# Fitting an antibody to a charged helical surface

A surface rich in charged side chains is hard to grip, because each charge must give up water to enter an interface and needs a partner in return. The site here, on a phage integrase SAM-like domain-containing protein from Alistipes, mixed arginines, lysines and acids with a few hydrophobic residues across helices and loops. The binder was an antibody Fv. Every structure and effect below came from structure prediction, and no binding was measured.

Target sequence: MGDDCRLLQTFNEYLADFLKRVDKDRAYFTYEDYCLRRRRLAAFLEYEYHVKDIPFKEPKGDFIDKFVVYLSTVKGIASGTIHAGVKKLRLMTYTVYKNGWVSVDPFAGFHVKPTYAERRYLPCNWSSRSS

Starting antibody: VH: DVQLQESGPSLVKPSQTLSLTCSVTGDSVSDDYWSWIRKFPGNRLEYMGYVNYSGNTLYNPSLKSRISITRDTSKNQYYLDLNSVTTEDTATYYCANKFDFYWGQGTLVTVSA VL: DIVLTQSPATLSVTPGNSVSLSCRASQSVSDKLHWYQQKSHESPRLLIKYVSTLQSGIPSRFSGSGSGTDFTLSINSVETEDFGMYFCQQIYGITNTFGGGTKLEIK

Numbering runs sequentially along each chain rather than following an antibody scheme. Antibody residues are labelled heavy or light. Each step mutated the running best, initially the starting antibody, and was compared with it.

## Step 1: heavy Y53→N / light I91→L

Heavy Y53, in CDR-H2, lay against target L36 and R39, while light I91, in CDR-L3, touched target F29. Computed binding went down sharply, and the model could not place the variant reliably. Asparagine offers little of tyrosine's flat surface and leucine branches differently from isoleucine, so either could have spoiled the fit.

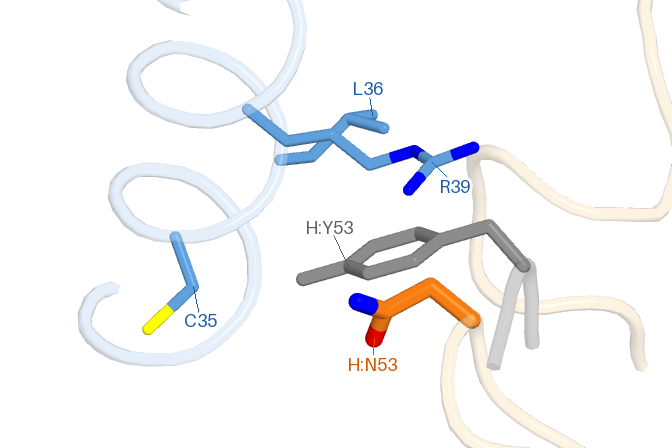
Heavy Y53→N, overlaid on the earlier design's pose, with the old side chain gray, the new one orange and target C35, L36 and R39 blue. Each close-up shows one of several predicted models, with close polar atoms joined by dashes; the text follows the consensus of the predictions, so the two can differ.

## Step 2: heavy D31→W / heavy Y102→H

In CDR-H1, heavy D31 formed a salt bridge with target R39 and a backbone hydrogen bond to target R40. Heavy Y102, in CDR-H3, only grazed target A78 and T81. The pair sent computed binding far down and left the pose uncertain. A bulky, neutral indole probably suited this basic patch poorly, although the histidine may have contributed.

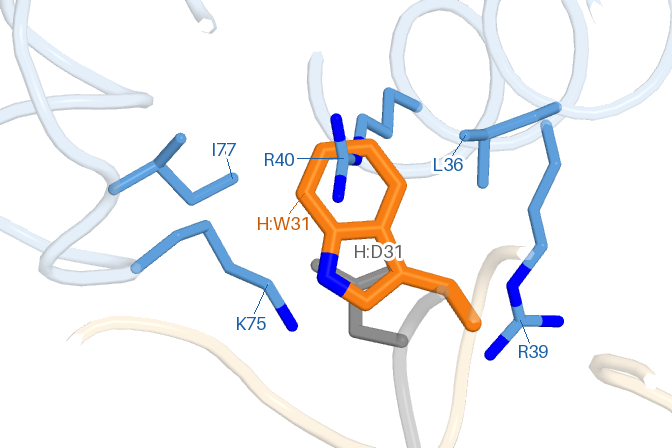
Heavy D31→W, overlaid on the earlier pose, near target L36, R39, R40, K75 and I77.

## Step 3: heavy Y53→D

This time heavy Y53, the ring against target L36 and R39, changed alone. Computed binding dropped steeply, with no dependable pose. Aspartate could in principle pair with the arginine, but the result suggested that covering the leucine and the arginine's hydrocarbon stem mattered more.

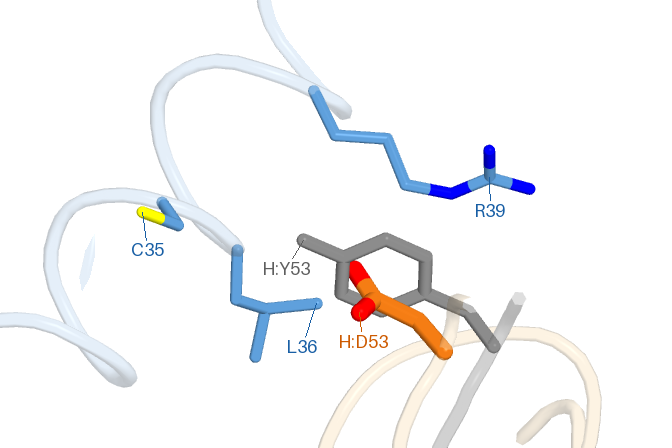
Heavy Y53→D, overlaid on the earlier pose, beside target C35, L36 and R39.

## Step 4: heavy F99→Y

Heavy F99, in CDR-H3, nestled against target F29, E32, D33 and L36. With tyrosine there, computed binding went down, and the placement became uncertain. Only a hydroxyl had been added, so the space may have been too tight for it or lacked a well-placed hydrogen-bond partner.

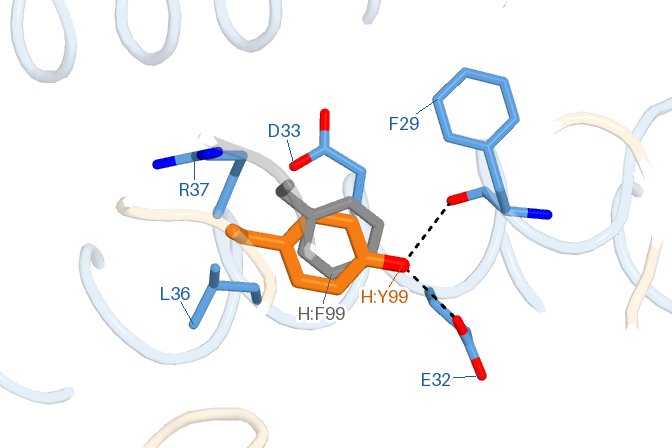
Heavy F99→Y among target F29, E32, D33, L36 and R37.

## Step 5: heavy D100→G

The neighbouring heavy D100 made a salt bridge with target R37 and touched target T81. A large fall in computed binding followed, and no pose could be trusted. Glycine both removes the side chain and loosens the backbone, so the cause could have been a floppier CDR-H3 as easily as lost contacts.

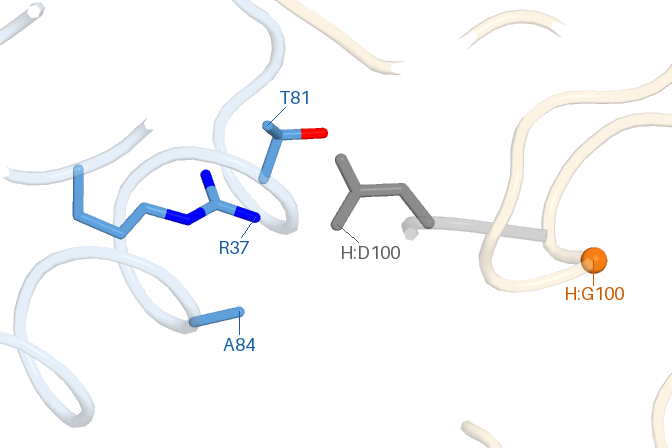
Heavy D100→G, overlaid on the earlier pose, near target R37, T81 and A84.

## Step 6: light I94→R

Light I94, in CDR-L3, rested on target Y28. Computed binding went up by a wide margin, and this variant became the running best. The arginine kept the contact with target Y28 and added a salt bridge to target D23. Its long stem apparently did isoleucine's job while its charged tip reached the acid. The salt bridge between heavy D100 and target R37 disappeared, so that pairing was evidently dispensable in this design.

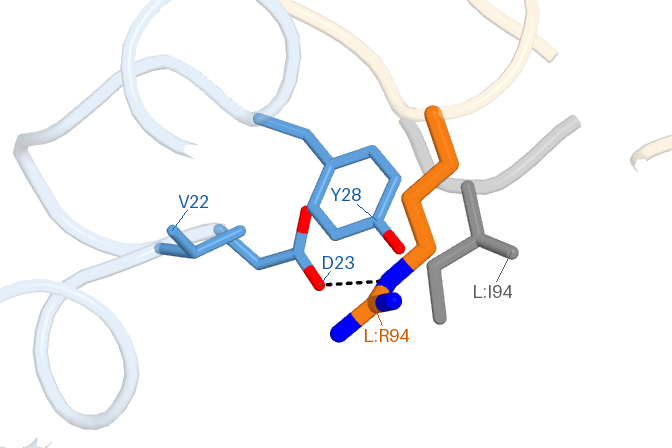
Light I94→R beside target V22, D23 and Y28.

## Step 7: heavy Y53→S / light T53→Q

Heavy Y53 covered target L36 and R39, whereas light T53, in CDR-L2, had no lasting contact with the target. Computed binding fell a long way, and the model found no convincing pose. The serine was the likelier cause, since every small, polar replacement for this ring had fared badly.

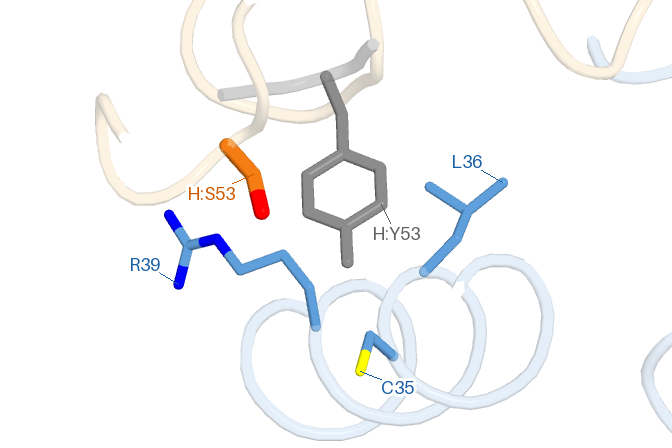
Heavy Y53→S next to target C35, L36 and R39.

## Step 8: light T53→I

Light T53, which did not steadily touch the target, was next changed alone. Computed binding stayed about level, and the running best was retained. Isoleucine made no stable contact either, so its extra hydrophobic surface presumably had nothing to cover.

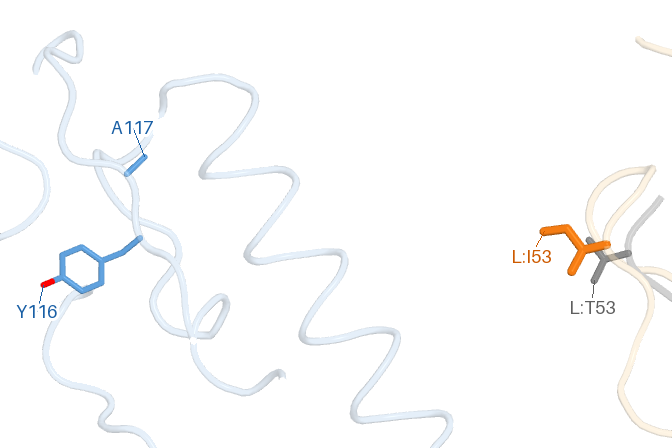
Light T53→I with target Y116 and A117.

## Step 9: heavy D27→P / heavy D100→M

Heavy D27, in CDR-H1, brushed target R40, G76, I77 and T81, and heavy D100 now only skimmed target T81 and A84. Together the mutations brought computed binding down. Proline made glancing contact with target K75 and G76, and methionine found no steady partner. Nearby, heavy D31 gained packing and a salt bridge with target R40, and heavy Y33 a hydrogen bond to the backbone of target E32, while heavy F99 lost touch with target E32. Removing acids near a basic surface may have outweighed those gains, but neither mutation was isolated.

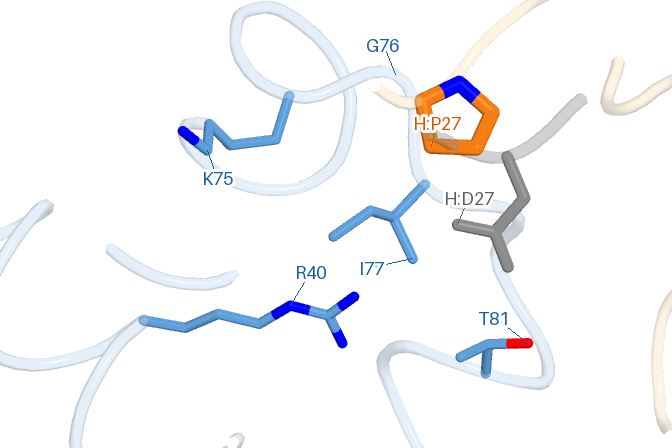
Heavy D27→P near target R40, K75, G76, I77 and T81.

## Step 10: heavy F99→N

The ring of heavy F99 spanned target F29, E32, D33 and L36. Computed binding went down on replacing it. The pose shifted and asparagine held on to target F29 alone, although heavy Y33 gained a hydrogen bond to the backbone of target E32. Taken with the tyrosine result, this suggested a need for a nonpolar side chain of about phenylalanine's size.

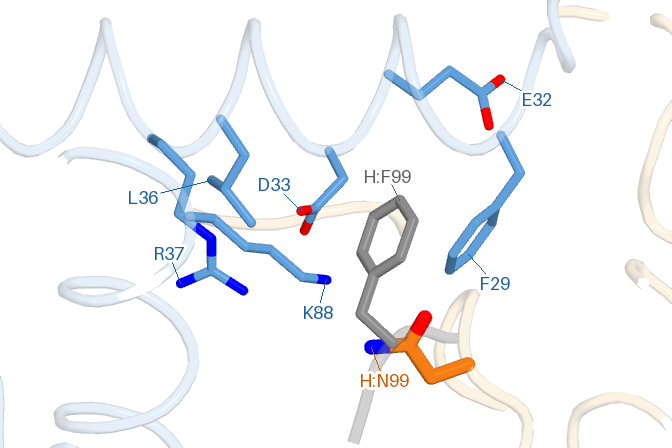
Heavy F99→N amid target F29, E32, D33, L36, R37 and K88.

## Step 11: heavy D32→P / light D31→Q

Heavy D32, in CDR-H1, was salt-bridged to target R40, and light D31, in CDR-L1, had no regular target contact. The result was a steep drop in computed binding and an unresolved pose. Proline, which removes the charge and constrains the loop, was the more plausible cause, though it was not tested alone.

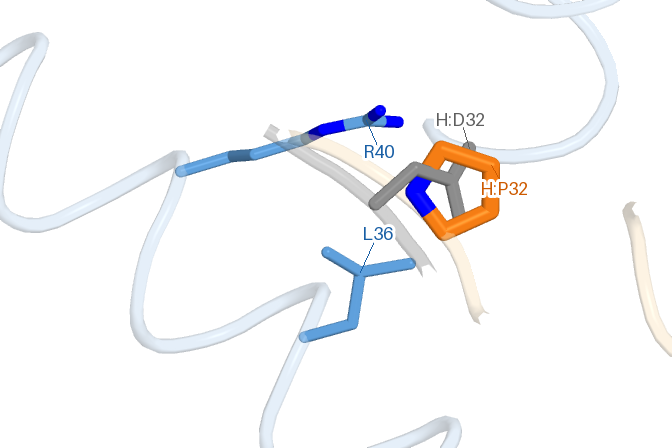
Heavy D32→P, overlaid on the earlier pose, beside target L36 and R40.

## Step 12: heavy D31→E

In the running best, heavy D31 formed salt bridges with target R39 and K75 and a backbone hydrogen bond to target R40. Computed binding went up, and the mutation was carried forward. Glutamate preserved those interactions and also packed against target K75 and I77, while heavy D27 gained contact with target A78 and a hydrogen bond to target T81. The extra methylene probably improved the fit while keeping the charge that tryptophan had lacked.

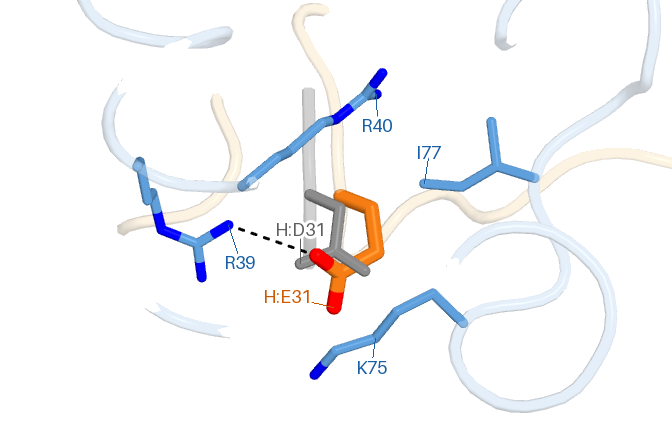
Heavy D31→E among target R39, R40, K75 and I77.

## Step 13: light I91→G / light Y92→R

Light I91 touched target F29. Its neighbour, light Y92, lay against target R26 and A27 and hydrogen-bonded to the backbone of target K24 and Y28. Computed binding went down heavily. Glycine scarcely reached target A27 and F29; arginine kept the hydrogen bonds and the contact with target A27 but lost target R26. Heavy D100 gained a hydrogen bond to target T81. Thinner packing, a looser loop or positive charge near target K24 and R26 could each have contributed.

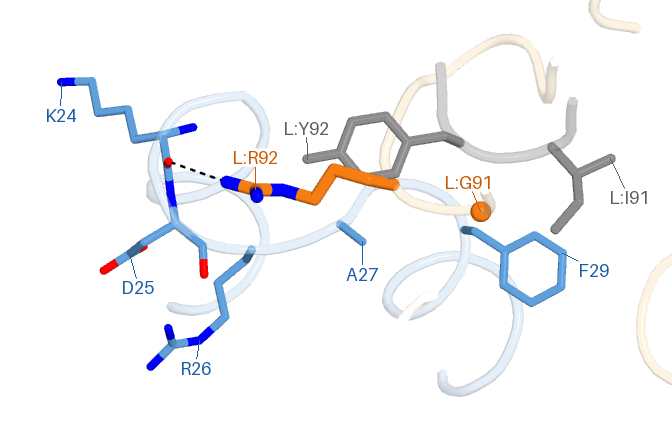
Light I91→G / light Y92→R with target K24, D25, R26, A27 and F29.

## Step 14: light T53→Q

Light T53, still without a steady target contact, now received glutamine on its own. Computed binding hardly moved, and the mutation was not kept. Glutamine also found no partner, which strengthened the inference that heavy Y53→S had caused the loss in step 7.

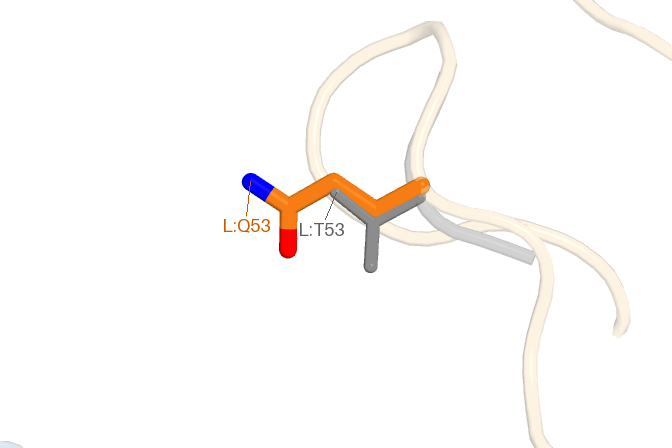
Light T53→Q, with the old binder overlaid on the new pose and no target residue close enough to draw.

## Step 15: light K32→L / light I91→T

Light K32, in CDR-L1, leaned on target A27, and light I91 on target F29. This pair pushed computed binding up and became the running best. Both new side chains contacted target F29, as did heavy F101, although light Y92 lost its contact with target R26 and its backbone hydrogen bond to target Y28. Closer enclosure of the phenylalanine was a likely reason: leucine supplied nonpolar surface, and threonine retained isoleucine's β-branch with less bulk. Their separate contributions remained unknown.

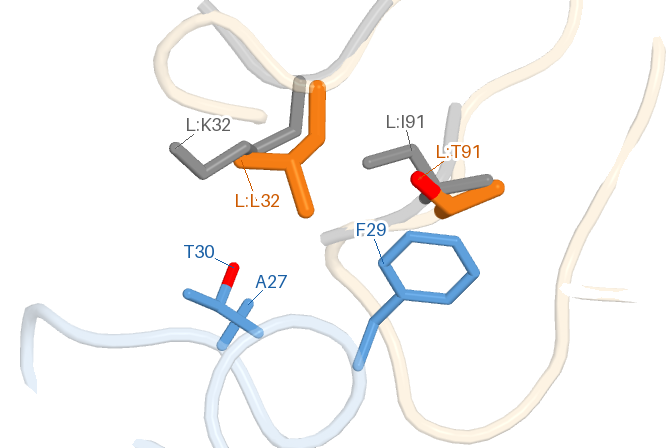
Light K32→L / light I91→T near target A27, F29 and T30, with the old binder overlaid on the new pose.

## Step 16: heavy K98→Y

Heavy K98, in CDR-H3, lay against target F29 and formed a salt bridge with target E32. Computed binding was essentially unchanged, so the running best stood. Tyrosine kept the contact with target F29 but gave up the salt bridge. The ring may have compensated, or the charge pair may have been worth little.

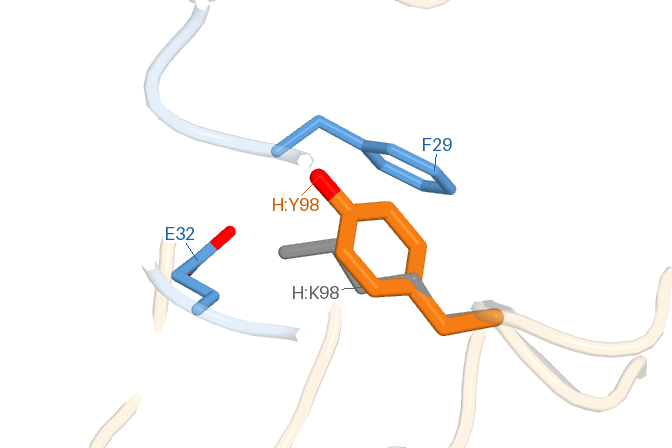
Heavy K98→Y beside target F29 and E32.

## The resulting design

The best design overall came from step 15 and carried heavy D31→E / light K32→L / light I91→T / light I94→R. Its computed binding stood far above that of the starting antibody, and its interface was predicted with confidence.

Final antibody: VH: DVQLQESGPSLVKPSQTLSLTCSVTGDSVSEDYWSWIRKFPGNRLEYMGYVNYSGNTLYNPSLKSRISITRDTSKNQYYLDLNSVTTEDTATYYCANKFDFYWGQGTLVTVSA VL: DIVLTQSPATLSVTPGNSVSLSCRASQSVSDLLHWYQQKSHESPRLLIKYVSTLQSGIPSRFSGSGSGTDFTLSINSVETEDFGMYFCQQTYGRTNTFGGGTKLEIK

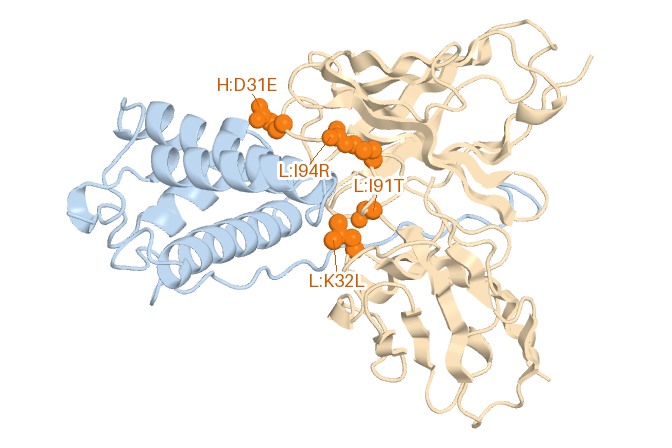
The whole final complex, with the target pale blue, the antibody pale orange and the side chains that differ from the start as orange spheres.

## What this target wants from a binder

The predictions favored a closely packed centre. Target F29 was enclosed by heavy K98, F99 and F101 with light L32 and T91, while heavy Y33, Y53 and F99 covered target L36 and heavy Y50 hydrogen-bonded to target E32. Phenylalanine was preferred at heavy 99 and tyrosine at heavy 53. Heavy 98 accepted lysine or tyrosine.

Around that centre, they favored complementary charges on side chains long enough to pack as well: glutamate at heavy 31 for target R39 and K75, and arginine at light 94 for target D23 and Y28. Heavy D32 supplied an acid for target R40, and light Y92 held the loop around target K24.

They disfavored small polar residues at heavy 53, tyrosine or asparagine at heavy 99, and glycine at heavy 100. Every variant that introduced glycine or proline or removed a CDR-H1 acid lowered computed binding, though most carried a second mutation. Changes at light 53, which made no steady contact, offered no predicted benefit.